Interviewer: What stands out at the site on this target, a DUF4426 domain-containing protein from a Xanthomonadaceae bacterium?

Designer: A tyrosine on one of its helices, whose ring offers a packing surface and whose hydroxyl can hydrogen bond. All structures and binding effects here are computed estimates, with no experiment behind them.

Interviewer: The target sequence is: MKTPALLLLVLLTACSGAEPPRAAVLSQPVDSQADFGDLRVHYNALPTLSLSEAVARQYGVDRDAGSAMLVVAVRRVAGGDELAAQAEVSAKVQDLQGAVQRVDFATVKTGDYSDHIGAFDISPRDTYRFEITVKSAGRTEVVKFQRDF

The starting design, an 85-residue minibinder, is: DIIHDILERIKKLARLSPSLKYTNEDGEERPFLNVLREYEGGPPSELIESLEMTKKEAFRAAHLMIIYGLPVNYENFDEVDFSDQ

Co-folded model of the target and the binder:
Amino acid sequence: MKTPALLLLVLLTACSGAEPPRAAVLSQPVDSQADFGDLRVHYNALPTLSLSEAVARQYGVDRDAGSAMLVVAVRRVAGGDELAAQAEVSAKVQDLQGAVQRVDFATVKTGDYSDHIGAFDISPRDTYRFEITVKSAGRTEVVKFQRDF
Amino acid sequence: DIIHDILERIKKLARLSPSLKYTNEDGEERPFLNVLREYEGGPPSELIESLEMTKKEAFRAAHLMIIYGLPVNYENFDEVDFSDQ
């Protein structure tokens, strides 16, 4: 039985109405993981306007053209699984002119995980460099990445 | 059947680790997160409702897609009322 194919056919039929194909509608996957032995850090940064009102409300962020959200999830890798890891997380965000912001993190709980989220200021079409410091189990690790908004 | 099994696994993923695996019809172990990737932008809202997902499970699915850098179409989550936290 080709159940996944039948489900795909039903979904395609349901979605095939007036929907145009749009190659740039959805954000593309980006590198969003850094590994330090058994410590794994998932991270992402996205404009708050890219969130729906419902999701933004759950994060406690205001949807605004001048703001973005940084999310950091710290995991311990064991036996092919990602387990929760207790961590202190801090971050700074720097524009190309060298102005620095520090992110005030709040906690998001989903099941057994406790993740870190915080908003920061952006200008559209600008570039930002991130430095995330993760302290867990007596170790300090730093994740560095860049995003354009 | 396989459709019902996939739907139950999506519901389980919303509560459990993204590293959970399932065994497909060919006997291959695949990360359960791959099921979410097969639905571009996330499961449609009708599928979320048919799984009888709690509001917390639906938010967890959206959050997991965000932290894993997966494409999210928030129209798939718009009919979910998260206000019951």

How do they meet?

Designer: Mainly through the binder's second helix. Its F59 rests against target Q58, Y59, V108 and T110, while its H63 hydrogen bonds to target Y59, that tyrosine, and to D115. Further along, binder Y74 and F82 lie against the target's helical region.

Interviewer: What does the first step, L13D in a binder loop, do?

Designer: It ranks better and becomes the current lead. Neither side chain holds a steady contact with the target, so the effect is probably indirect. The pose shifts, with binder D78 gaining a hydrogen bond to target S52 and binder Y74 leaving target V55.

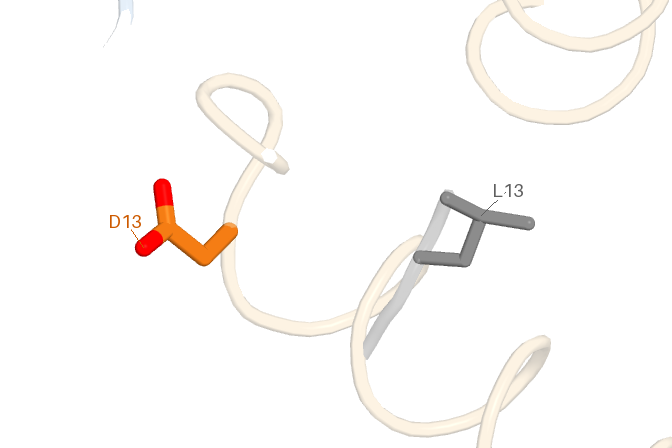
The L13D substitution, with the old binder overlaid on the new pose and no target residue near enough to draw; close-ups show old side chains gray, new ones orange and target residues blue. Dashes in these pictures mark polar contacts in a single prediction; the description keeps to bonds found in a majority of the models.

Interviewer: What about L16I in the binder's first strand, together with Y39N in a loop?

Designer: The pair is predicted to be tolerated, with no real gain, so the current lead stays. Binder L16 only grazes target E82 and Y113, and isoleucine gives that up. Position 39 has no steady contact before or after. Binder F77 picks up packing on target V55, without changing the ranking.

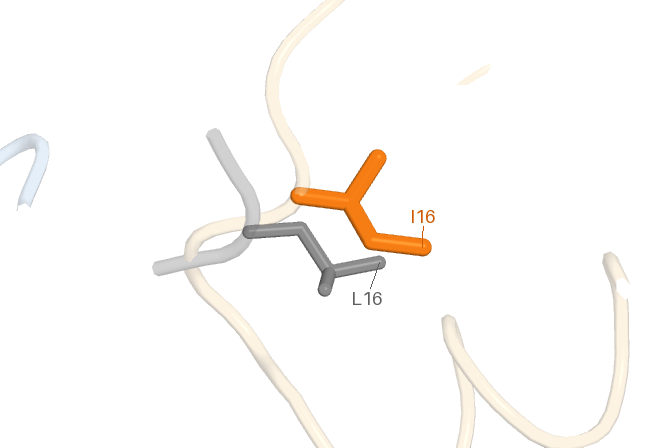
The L16I substitution, with no target residue close enough to draw.

Interviewer: And L36M, in the binder's second strand?

Designer: That comes out ahead in the prediction and is carried forward. Methionine is hydrophobic like leucine but more flexible. Neither has a steady partner on the target, and although the pose shifts, the contacts don't explain the gain.

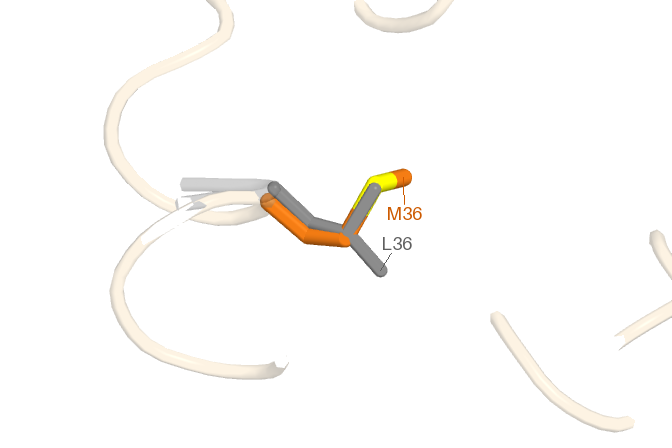
The L36M substitution, with the old binder overlaid on the new pose and no target residue near enough to draw.

Interviewer: How does K55L fare, in the binder's second helix?

Designer: Predicted binding is far weaker, so lysine stays. Both side chains merely brush target Q58, but the pose moves and binder P18 loses its packing against target E82. Replacing a charge with a hydrophobic group may unsettle how this helix sits, though that is an inference.

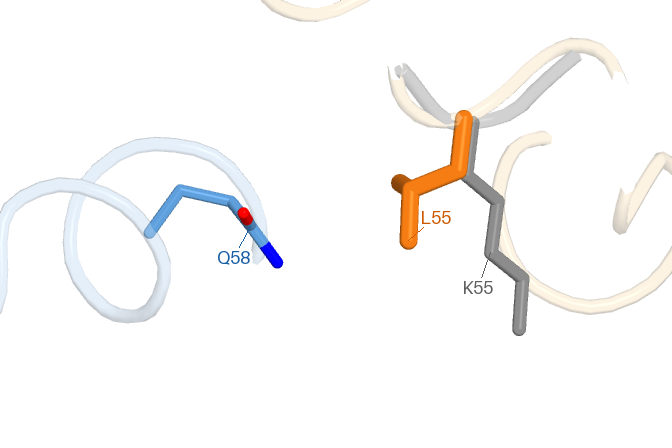
The K55L substitution beside target Q58.

Interviewer: What happens with A14P in a binder loop and P31F in its second strand?

Designer: Together they rank far better, and both enter the current lead. Binder A14 has only glancing contact with target G111 and Y113, whereas proline packs against target V25. Position 31 makes no steady target contact either way.

The pose also shifts. Binder K11 gains a hydrogen bond to target Q33, and binder Y68 a backbone hydrogen bond to target S32. Binder P18 leaves target E82, and binder E8 comes near that same residue, pairing like charges. This step alone can't divide the credit between the substitutions.

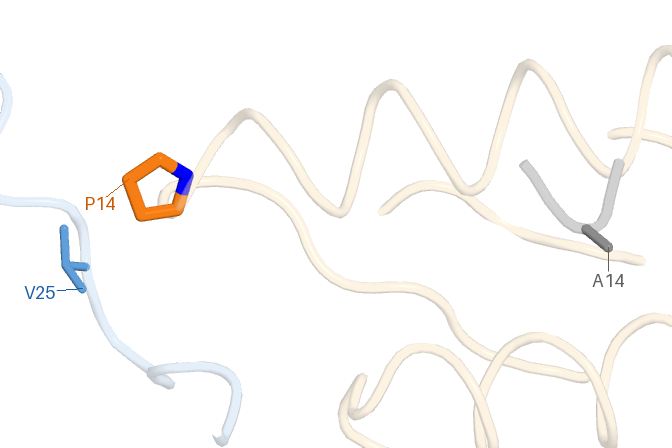
The A14P substitution beside target V25, with the old binder overlaid on the new pose.

Interviewer: What does E38D do in its binder loop?

Designer: The ranking is essentially unchanged, and glutamate is kept. Binder E38 lies against target L26. Aspartate has the same charge but is one carbon shorter, and it just skims target V25. The L26 contact appears to contribute little.

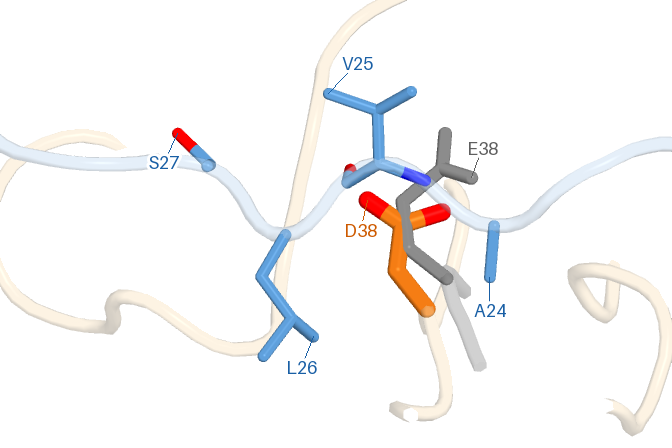
The E38D substitution near target A24, V25, L26 and S27.

Interviewer: And Y68L, in the binder's second helix?

Designer: It is predicted to be tolerated, without displacing the current lead. Leucine loses the tyrosine's packing against target H42 but keeps the backbone hydrogen bond to target S32. The bond from binder K11 to target Q33 also goes. So neither that bond nor an aromatic ring at binder position 68 seems essential.

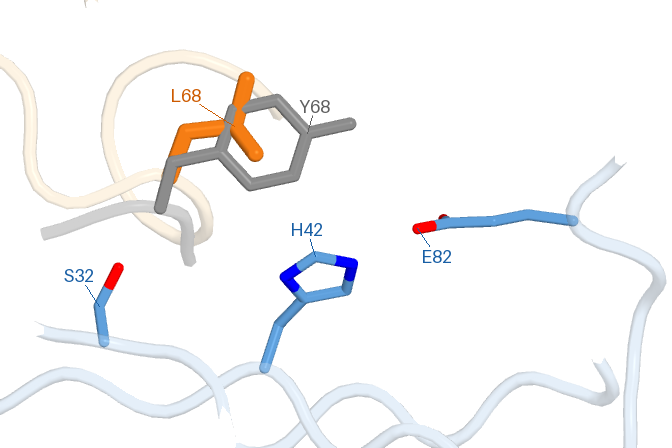
The Y68L substitution near target S32, H42 and E82.

Interviewer: What comes of F59T, in the same helix?

Designer: It is predicted to be severely damaging and is dropped. The binder's phenylalanine spans target Q58, Y59, V108 and T110, while threonine reaches only Q58. A small polar side chain probably leaves that largely nonpolar patch uncovered. Elsewhere, binder D78 stops packing on target E53. Like-charge pairings ease there and between binder E8 and target E82, but evidently don't compensate.

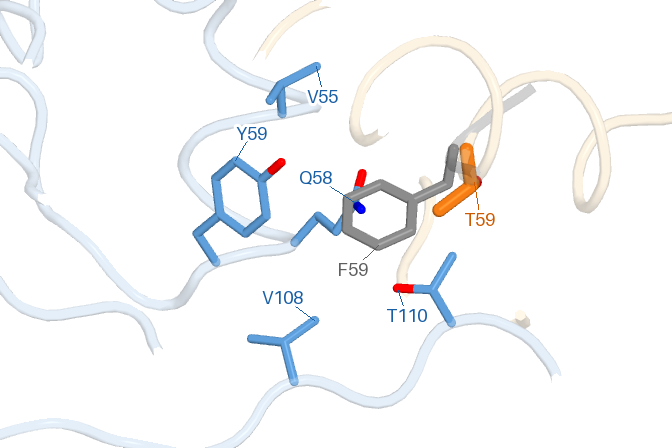
The F59T substitution near target V55, Q58, Y59, V108 and T110.

Interviewer: How about R37K, in the binder's second strand?

Designer: It comes out level, so arginine remains. Both residues are positive, and neither engages the target steadily. Binder E8 moves away from target E82, with no evident benefit.

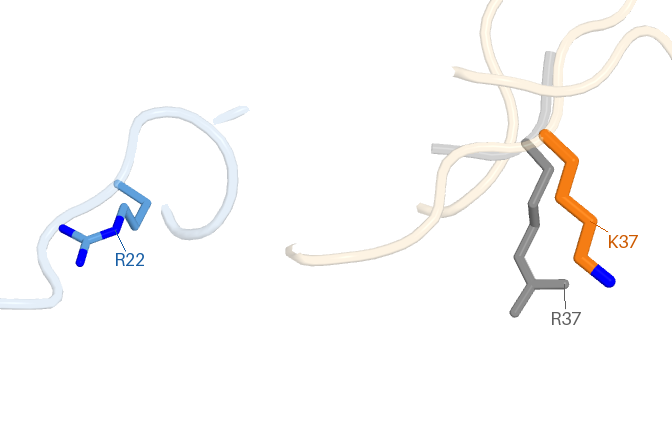
The R37K substitution near target R22.

Interviewer: And K11R, in the binder's first helix?

Designer: Predicted binding is about the same, and the current lead stands. Arginine hydrogen bonds to target Q33 just as lysine does, as suits two long donors facing an amide. Again binder E8 parts from target E82 without lifting the ranking.

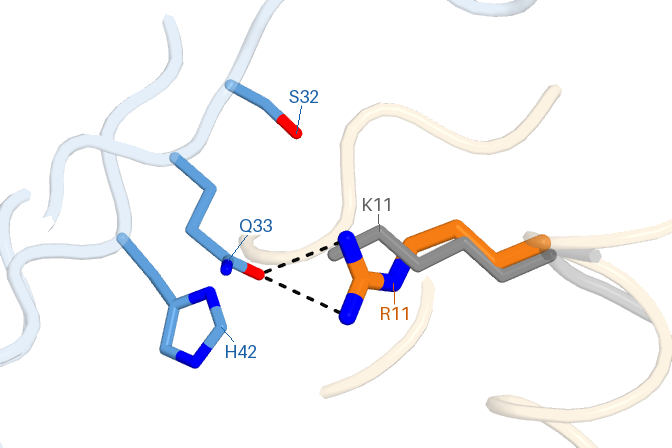
The K11R substitution near target S32, Q33 and H42.

Interviewer: What about Y39Q in a binder loop, with F59P in the second helix?

Designer: That pair comes out behind in the prediction, and neither is kept. Glutamine loses binder Y39's faint contact with target R22. Proline gives up the phenylalanine's packing on target Y59, V108 and T110, hardly reaches Q58, and may also strain the helix. Given the threonine result, binder position 59 is the likelier cause, though the two substitutions aren't separated here.

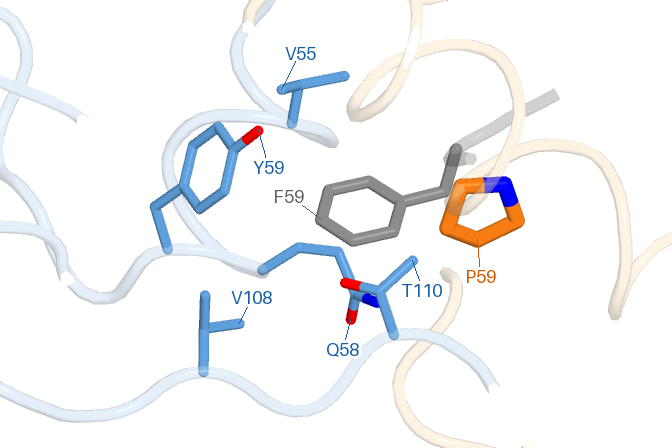
The F59P substitution near target V55, Q58, Y59, V108 and T110.

Interviewer: What does the loop substitution E38Q do?

Designer: It ranks about the same and isn't adopted. Neutral glutamine trades the glutamate's packing on target L26 for light contact with target A24 and L26, and binder K11 loses its bond to target Q33. The negative charge at binder position 38 looks dispensable.

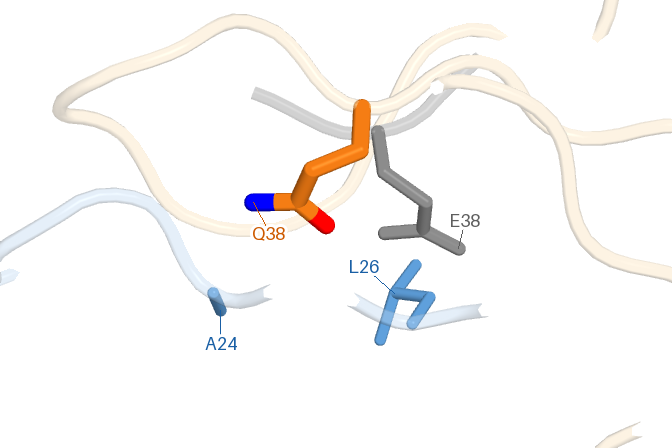
The E38Q substitution near target A24 and L26, with the old binder overlaid on the new pose.

Interviewer: And E38R?

Designer: That too is predicted to be tolerated, leaving the current lead in place. Arginine lies against target L26 as glutamate does, presumably through its carbon chain. With negative, neutral and positive residues ranking alike, this binder position seems indifferent to charge.

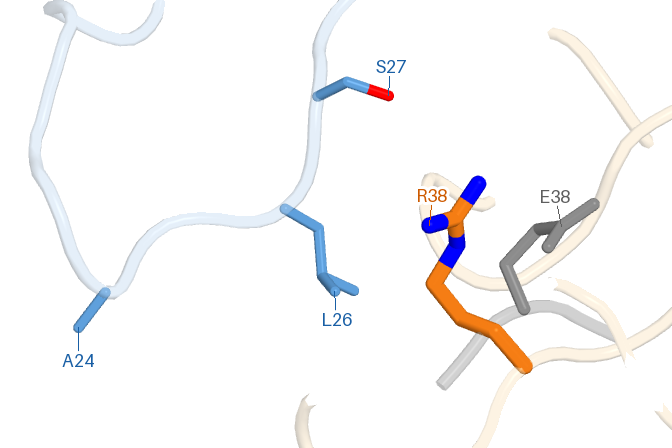
The E38R substitution near target A24, L26 and S27.

Interviewer: How do H4Y in the binder's first helix and Y68F in its second fare together?

Designer: They come out neither ahead nor behind, so both are left out. Binder H4 has no steady contact, whereas tyrosine packs against target E82 and hydrogen bonds to it, and binder E8 leaves that residue. Binder F68 keeps the packing on target H42 and the backbone bond to target S32, neither of which needs a hydroxyl. Added contacts don't guarantee a better prediction.

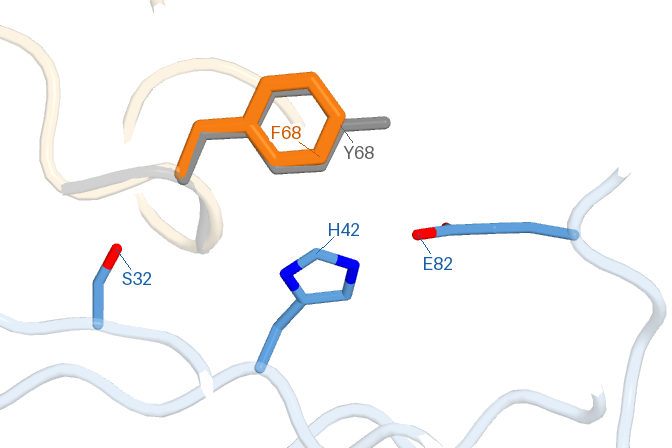
The Y68F substitution near target S32, H42 and E82.

Interviewer: What happens with P14A, restoring the binder's original loop residue?

Designer: The ranking barely moves, and proline stays. Alanine loses the packing against target V25 at no clear cost. That suggests P31F supplies most of the earlier pair's gain. Since binder F31 has no steady target contact, it may act through the binder's own fold.

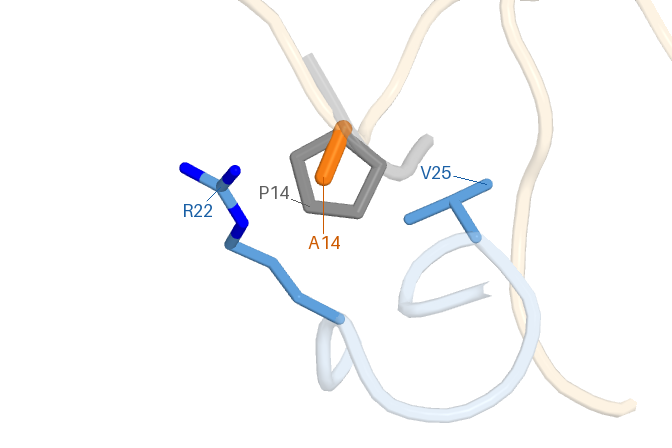
The P14A substitution near target R22 and V25.

Interviewer: And S83A, in the binder's tail?

Designer: Predicted binding is much the same, so serine is retained. Either small residue just brushes target Q58, suggesting the hydroxyl matters little. Binder F82 adds packing on target V55, and binder E8 leaves target E82, with no net gain.

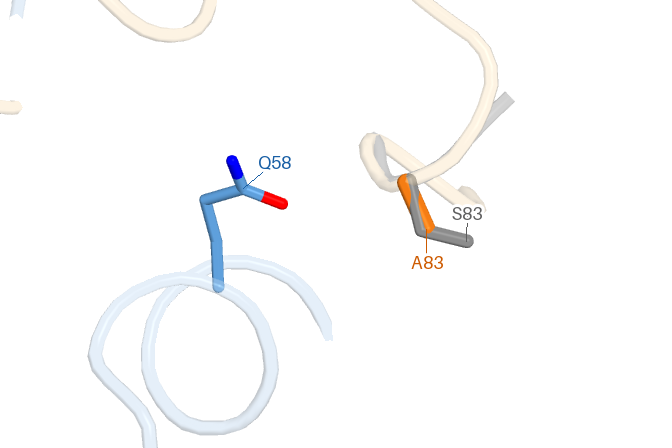
The S83A substitution beside target Q58.

Interviewer: Which design is best overall?

Designer: The one carrying L13D, A14P, P31F and L36M. It ranks far better than the start, and its interface is predicted with confidence.

Its sequence is: DIIHDILERIKKDPRLSPSLKYTNEDGEERFFLNVMREYEGGPPSELIESLEMTKKEAFRAAHLMIIYGLPVNYENFDEVDFSDQ

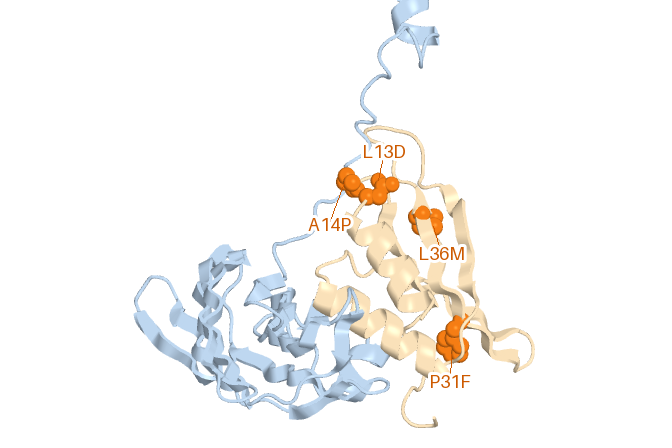
The whole final complex, with the target pale blue, the binder pale orange and side chains that differ from the start as orange spheres.

Interviewer: So what does this target want from a binder?

Designer: The predictions favor a helix laid across target Y59, with a large hydrophobic ring at binder position 59 that also covers target Q58, V108 and T110. Beside it, binder H63 hydrogen bonds to target Y59 and D115, binder I66 packs on target L46 and Y59, and binder I67 on target H42, V71 and A73. The binder's aromatic Y74 and F82 cover the target's helical region. Those supporting roles rest on modeled contacts alone, since the positions aren't varied.

Away from the contacts, the predictions favor binder D13, M36 and probably F31, while binder positions 11, 14, 37, 38, 68 and 83 accept the alternatives tried. They argue against leucine in place of binder K55, and against trading binder F59 for a small residue such as threonine or, probably, proline.